Nanobody substitutions against a Maribacter response regulatory domain

An aspartate on one of the target's strands sat at the heart of this site, hydrogen bonded to the backbone of the starting nanobody's CDR2 loop. The target was a response regulatory domain-containing protein from Maribacter. All structures and binding effects here were computed, and none was measured.

Target sequence: MSMNYQLLLIEDDPIFTFLLEKGIKSVELKGEISNFLNGLTAIDHLKNEFSRENNYVIFLDLNMPVMNGWEFMDEFEKLGNTDNCLLFVLTSSAYQQDLDKLKSMPLVTDFITKPITEYNLKGIKEVVEKKFEK

Starting nanobody: QVQLVESGGGMVQPGGSLRLSCAASGFIFLLYKMSWVRRAPGKGPEWVSYIFPLGRAKLYADSVKGRFTISRDNAKNTLYLQMNSLKPEDTALYYCARIPYGIEEADYWGQGTQVTVSS

The predicted pose of the binder on its target:
Amino acid sequence: MSMNYQLLLIEDDPIFTFLLEKGIKSVELKGEISNFLNGLTAIDHLKNEFSRENNYVIFLDLNMPVMNGWEFMDEFEKLGNTDNCLLFVLTSSAYQQDLDKLKSMPLVTDFITKPITEYNLKGIKEVVEKKFEK
Amino acid sequence: QVQLVESGGGMVQPGGSLRLSCAASGFIFLLYKMSWVRRAPGKGPEWVSYIFPLGRAKLYADSVKGRFTISRDNAKNTLYLQMNSLKPEDTALYYCARIPYGIEEADYWGQGTQVTVSS
């Protein structure tokens, strides 16, 4: 399918971001990639550019400087109806408290424990296409 | 001790439905992606579906899309596969599999439950 999405990579580790971009291209998840090193720059971008006419796929790391992923999600929820968004949380943590919190948040599509594999990205592509396909 | 126990298999006519269950114990179920894998007579293992930890993201093999639905109940540590519009080629031994983080290969699966679709 030739759908073009807005792919937001919100992650402060440039090595991880590079590998994620390569993986996205390798599985042919097509879209315009925007990189953000923290939640603040990402949410500022969305406050200025968010459109119900776009489809968004967001990869969000929880642990970042300036504005972390939890704080980002609080701000993101304030944008209103996000039915045009898929939010995948990236975590390296197995702590039950974090998982329980993510489970309670309907804006979270799902979470992926790092590292992100090609198999993860194929699964994400299928979810994206099913959600945003006509 | 990690255990995965499948149930719900049986014999059914083409076009019929079955619901498979997999009871998981001995690990924190919510941490893991889960999968269904099947082995048809005379064939190697074939991946059927997998489901992300929250149960909101799912993936299906092309051969079962639109007919099968994977789901999980994280409160009951149970994985499900709803199989509708069954075909003779769906005849197989169905395994529940656990997918550890960091590696996409299953590290545990059960004994399997037999599904037989006979015309």

Numbering runs sequentially along each chain and follows no antibody scheme. Every substitution was made in the binder, on the best design so far, called the baseline.

L30I+P53M changed a CDR1 leucine lying against target L99 and a CDR2 proline against target F111. The variant lost to the baseline on predicted affinity. It could not be placed reliably on the target, leaving the cause open.

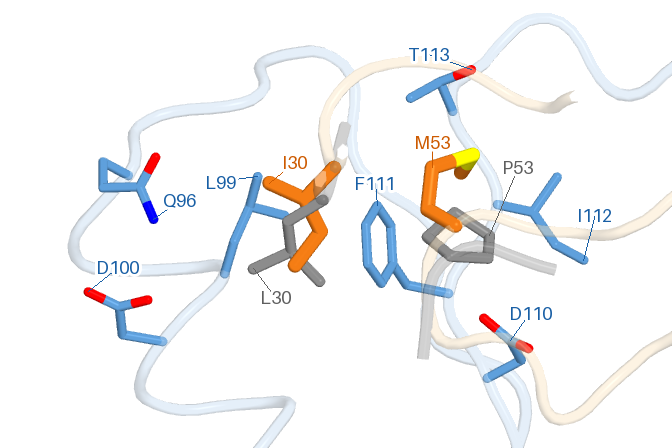
L30I+P53M near target L99 and F111, with old side chains gray, new ones orange and target residues blue. Throughout, dashed lines are the polar contacts of just the one model drawn; a bond that most other predictions lack is treated as absent in the text.

E104S shortened a CDR3 glutamate that hydrogen bonded to target T117 and N120 and touched Y119. The variant was predicted to be a worse binder than the baseline. No dependable pose emerged, but serine may have lacked the reach or charge suited to this polar patch.

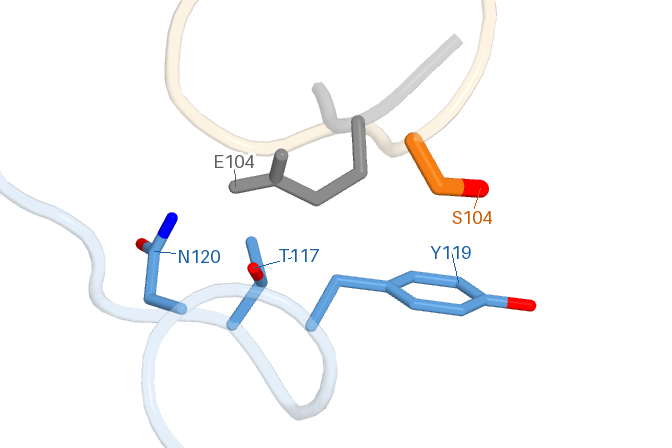
E104S with target T117, Y119 and N120.

F52N+P53V replaced a CDR2 ring resting on target D110 and I112, along with the proline against target F111. On this prediction, the pair made binding weaker. The pose was uncertain, though losing both a hydrophobic ring and proline's rigidity could have loosened the loop.

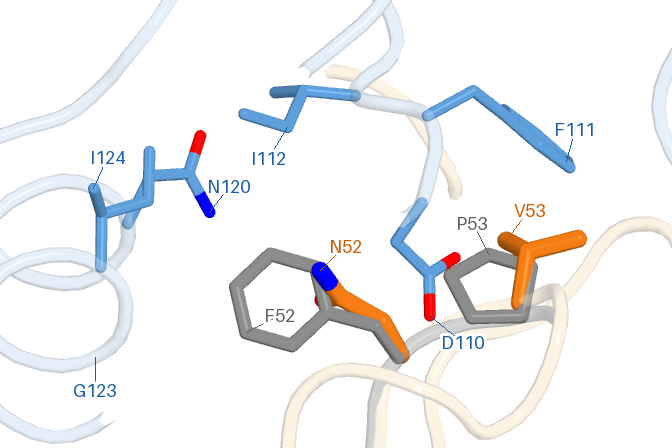
F52N+P53V laid onto the earlier pose, near target D110, F111 and I112.

L31Q+Y101F altered a CDR1 leucine touching target A94 and L99 and a CDR3 tyrosine touching target T113. Predicted binding went up, and the variant became the baseline. Binder Q31 kept the leucine's contacts and added a hydrogen bond to the backbone of target A94, while F101 stayed against target T113. The new bond was a plausible reason, although neither substitution was tried alone.

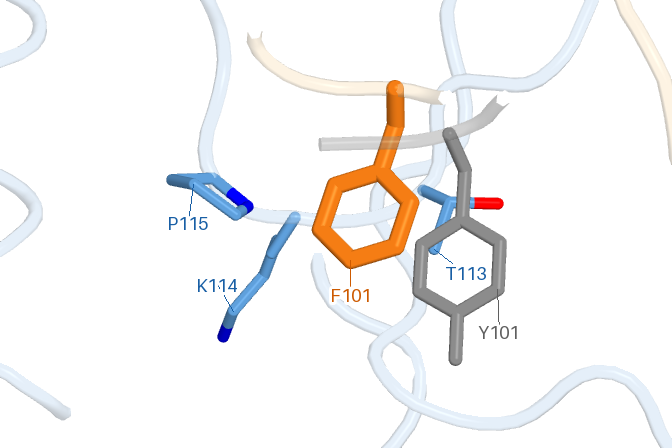
Y101F with target T113, K114 and P115.

F52N+E104M removed the ring that now met target D110, I112 and N120, and the glutamate that now touched only target Y119. The modelled grip was far looser than before. No clear pose was found, and either the lost ring or the lost acid could have been responsible.

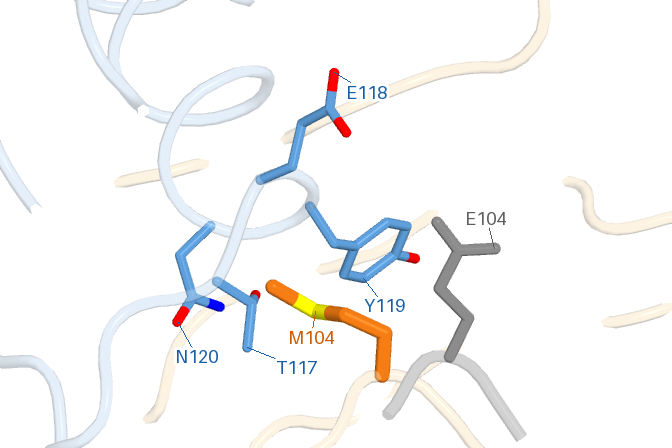
E104M laid onto the earlier pose, near target T117, Y119 and N120.

A57R enlarged a CDR2 alanine that sat against target D110 and hydrogen bonded to it through the backbone. This variant was predicted to bind far worse. Its placement was unresolved. Although arginine can pair with aspartate, its bulk probably did not fit where the loop approached so closely.

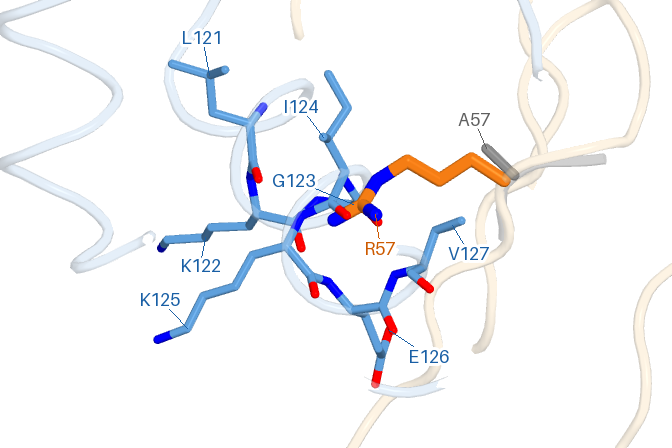
A57R laid onto the earlier pose, near target G123, E126 and V127.

F52S+G55R changed the ring over target D110, I112 and N120, plus a CDR2 glycine whose backbone bonded to target D110. The variant lost heavily to the baseline on predicted affinity and had no trustworthy pose. Serine offered little hydrophobic surface, and arginine may have resisted a turn that glycine allowed.

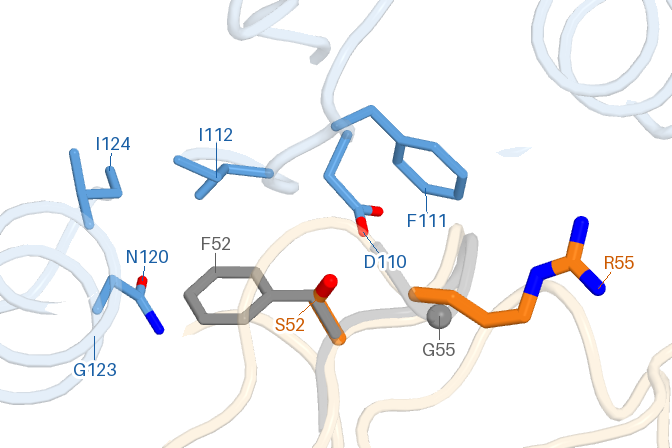
F52S+G55R laid onto the earlier pose, near target D110, I112 and N120.

F52W+E104S enlarged the same ring and shortened the glutamate beside target Y119. The variant was modelled as a worse binder than the baseline, with no settled pose. Since E104S had already hurt alone, this said little about tryptophan.

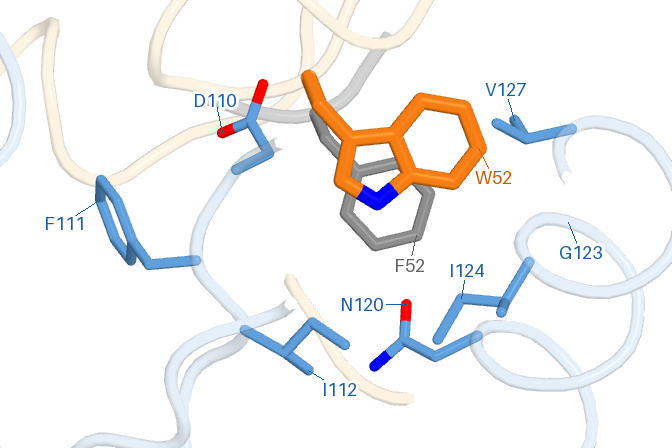
F52W with target D110, I112, I124 and V127.

R56F+F101D replaced a CDR2 arginine that hydrogen bonded to the backbone of target K103, M105 and V108, and the phenylalanine against target T113. The prediction was for much weaker binding. The new contacts could not be established, but a phenylalanine side chain could not have supplied the arginine's bonds, and aspartate may have been a poor replacement for a ring.

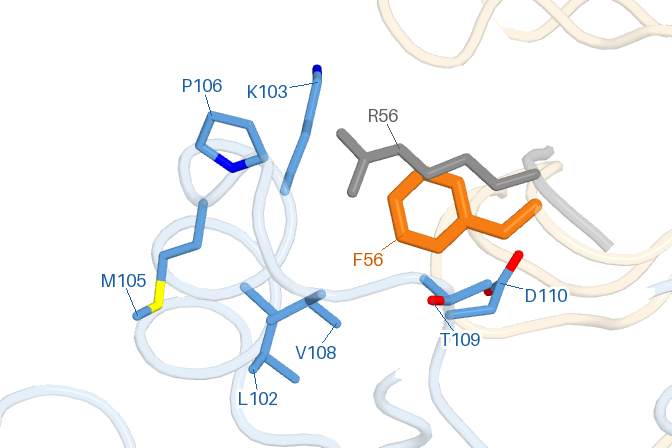
R56F laid onto the earlier pose, near target K103, M105 and V108.

E104D shortened the glutamate touching target Y119 while keeping its charge. Predicted binding rose, and the substitution was carried forward. Binder D104 lay against target T117 and Y119, hydrogen bonding to the former and to the backbone of the latter, while binder F52 gained contact with target I124. The shorter acid probably positioned its carboxylate better, something serine could not offer.

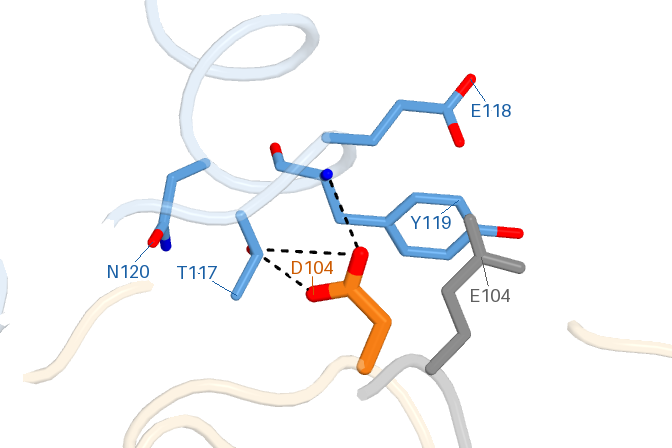
E104D with target T117, E118, Y119 and N120.

Y50R+F52G removed two CDR2 rings, the tyrosine against target Y119 and the phenylalanine spanning target D110, I112, N120, G123 and I124. The computed grip was far looser than before. No reliable pose resulted, but so much lost aromatic packing was a likely cause.

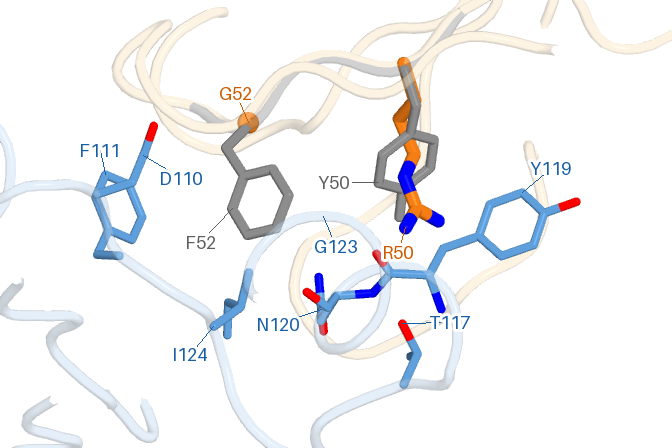
Y50R+F52G laid onto the earlier pose, near target D110, Y119 and I124.

P100D+I103E put acids into CDR3, where the proline had no lasting target contact and the isoleucine only grazed target T117. This variant was predicted to bind better and became the baseline. Neither acid engaged the target more than its predecessor, though binder L59 gained contact with target Y119. Direct contacts did not explain the gain.

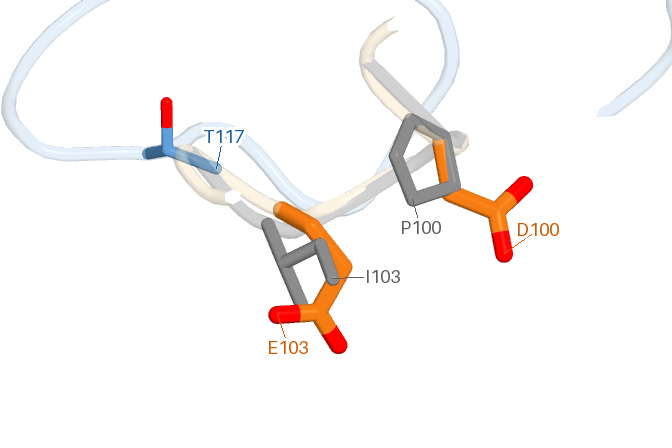
P100D+I103E with target T117.

I99A trimmed a CDR3 isoleucine that made no consistent contact with the target. The variant lost to the baseline by a wide margin on predicted affinity. Alanine made no such contact either, but binder W47 and Y50 came away from target Y119, and Y50 lost a hydrogen bond to target N120. The isoleucine may have supported the binding face from within, at least among these neighbours.

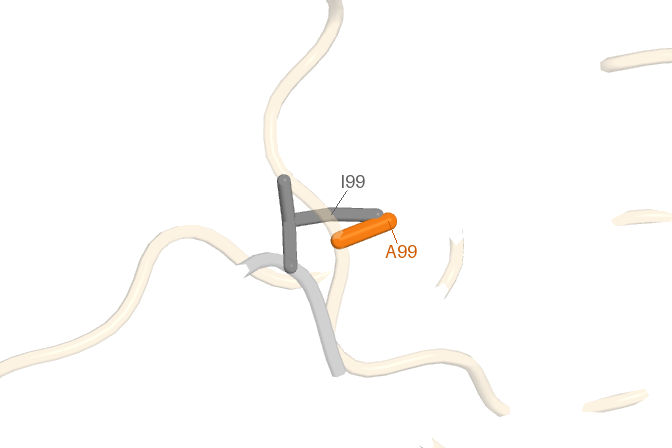
I99A, with no target residue close enough to draw.

K33G+I99A combined that trimming with removal of a CDR1 lysine that brushed target T117 and N120. The variant was predicted to be a better binder than the baseline, and both substitutions were kept. Neither new residue held the target, but the pose shifted. Binder L30 reached target A94, F52 reached target V127, and the Q31 backbone bonded to target T113. Binder Q31 left target L99, and W47 and Y50 again left target Y119, so that lost packing alone could not explain the previous result. Glycine evidently changed the setting for A99, perhaps by making room for the new pose.

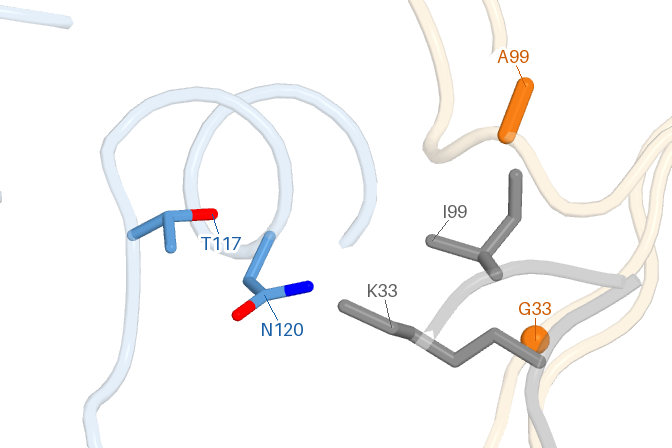
K33G+I99A with target T117 and N120.

Q31W+R56V replaced the glutamine bonded to the backbone of target A94 and the arginine bonded to that of target K103, M105 and V108. On this prediction, binding became much weaker. In a shifted pose, binder W31 spread over target T91 through A94, L99 and T113, while V56 still touched target T109. Both retained their own backbone bonds, but the added packing apparently could not repay the lost side-chain hydrogen bonds.

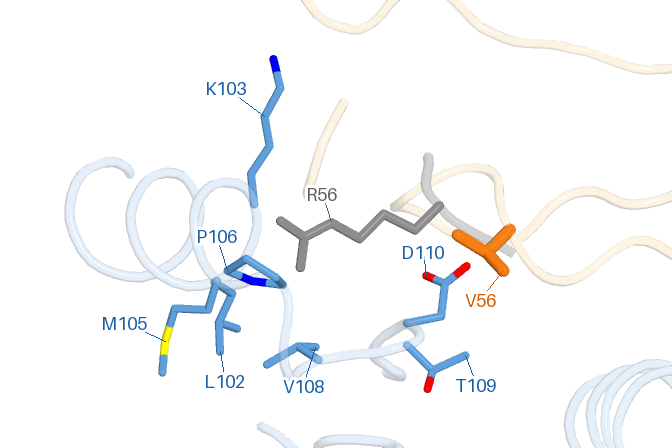
R56V with target K103, M105, V108 and T109.

F52L+D100T changed the ring covering target D110, I112, G123, I124 and V127, and the binder aspartate that by now touched target Y119 and bonded to N120. Predicted binding went down against the baseline. The pose moved, leaving binder L52 against only target D110 and N120, and T100 without a stable contact. Either the leucine's smaller reach or the missing bond could have contributed.

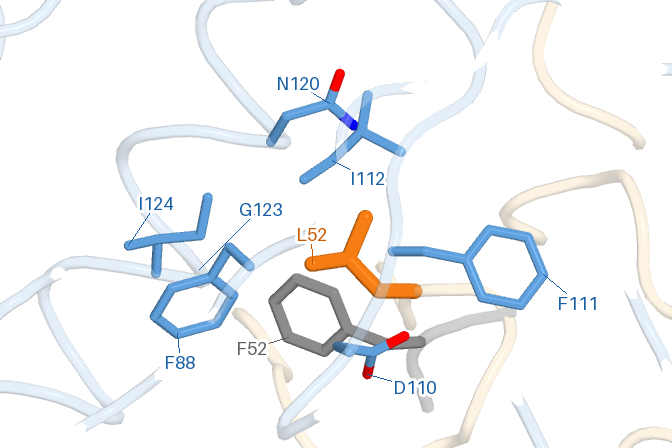
F52L with target D110, I112, N120 and I124.

P53V+L54Y altered the proline against target F111 and a CDR2 leucine nestled among target L99, L102, K103, D110 and F111. The modelled grip was far looser than before. Binder V53 made only glancing contact, while Y54 met target L99, F111 and I112 and bonded to T113, giving up the backbone bond to target D110. The pose shifted, and binder L30 left target A94 and L99. Together the substitutions probably unseated CDR2.

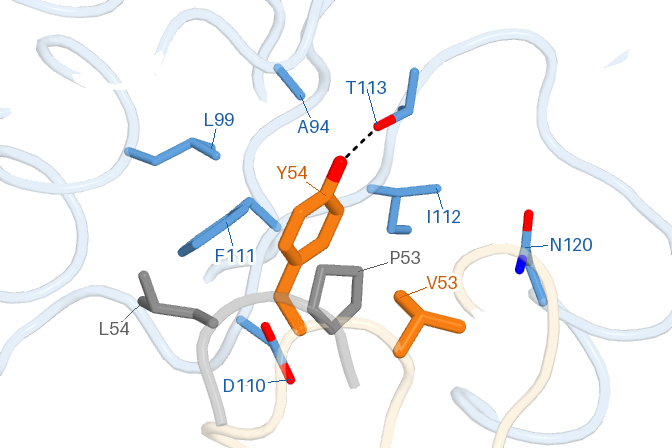
P53V+L54Y with target L99, D110, F111 and T113.

The best design overall was the K33G+I99A variant, which carried L31Q+K33G+I99A+P100D+Y101F+I103E+E104D relative to the start. It was predicted to bind far better than the starting nanobody, with a confidently modelled interface.

Final nanobody: QVQLVESGGGMVQPGGSLRLSCAASGFIFLQYGMSWVRRAPGKGPEWVSYIFPLGRAKLYADSVKGRFTISRDNAKNTLYLQMNSLKPEDTALYYCARADFGEDEADYWGQGTQVTVSS

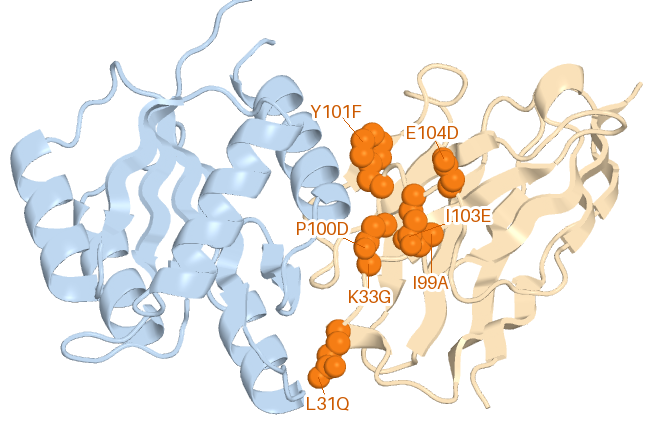
The final complex, with the target pale blue, the binder pale orange and side chains that differ from the start as orange spheres.

The predictions favored an intact CDR2, with the backbone of binder residues 54 to 57 bonded to target D110. That meant phenylalanine at 52 over target I112 and the adjacent helix, proline at 53 against target F111, leucine at 54 in a largely hydrophobic patch, small residues at 55 and 57, and arginine at 56 to bond with the target's backbone. Only position 57 was changed alone, so the other preferences rested on paired substitutions and contacts.

Around that core, the predictions favored leucine at binder position 30, a hydrogen-bonding glutamine at 31, phenylalanine at 101, and an acidic CDR3 near target Y119 and N120. Aspartate at 104 helped when introduced, although it was no longer among the final contacts. The changes to avoid were bulk at 57, loss of the ring at 52, hydrophobic replacements for R56, and alanine at 99 while lysine remained at 33.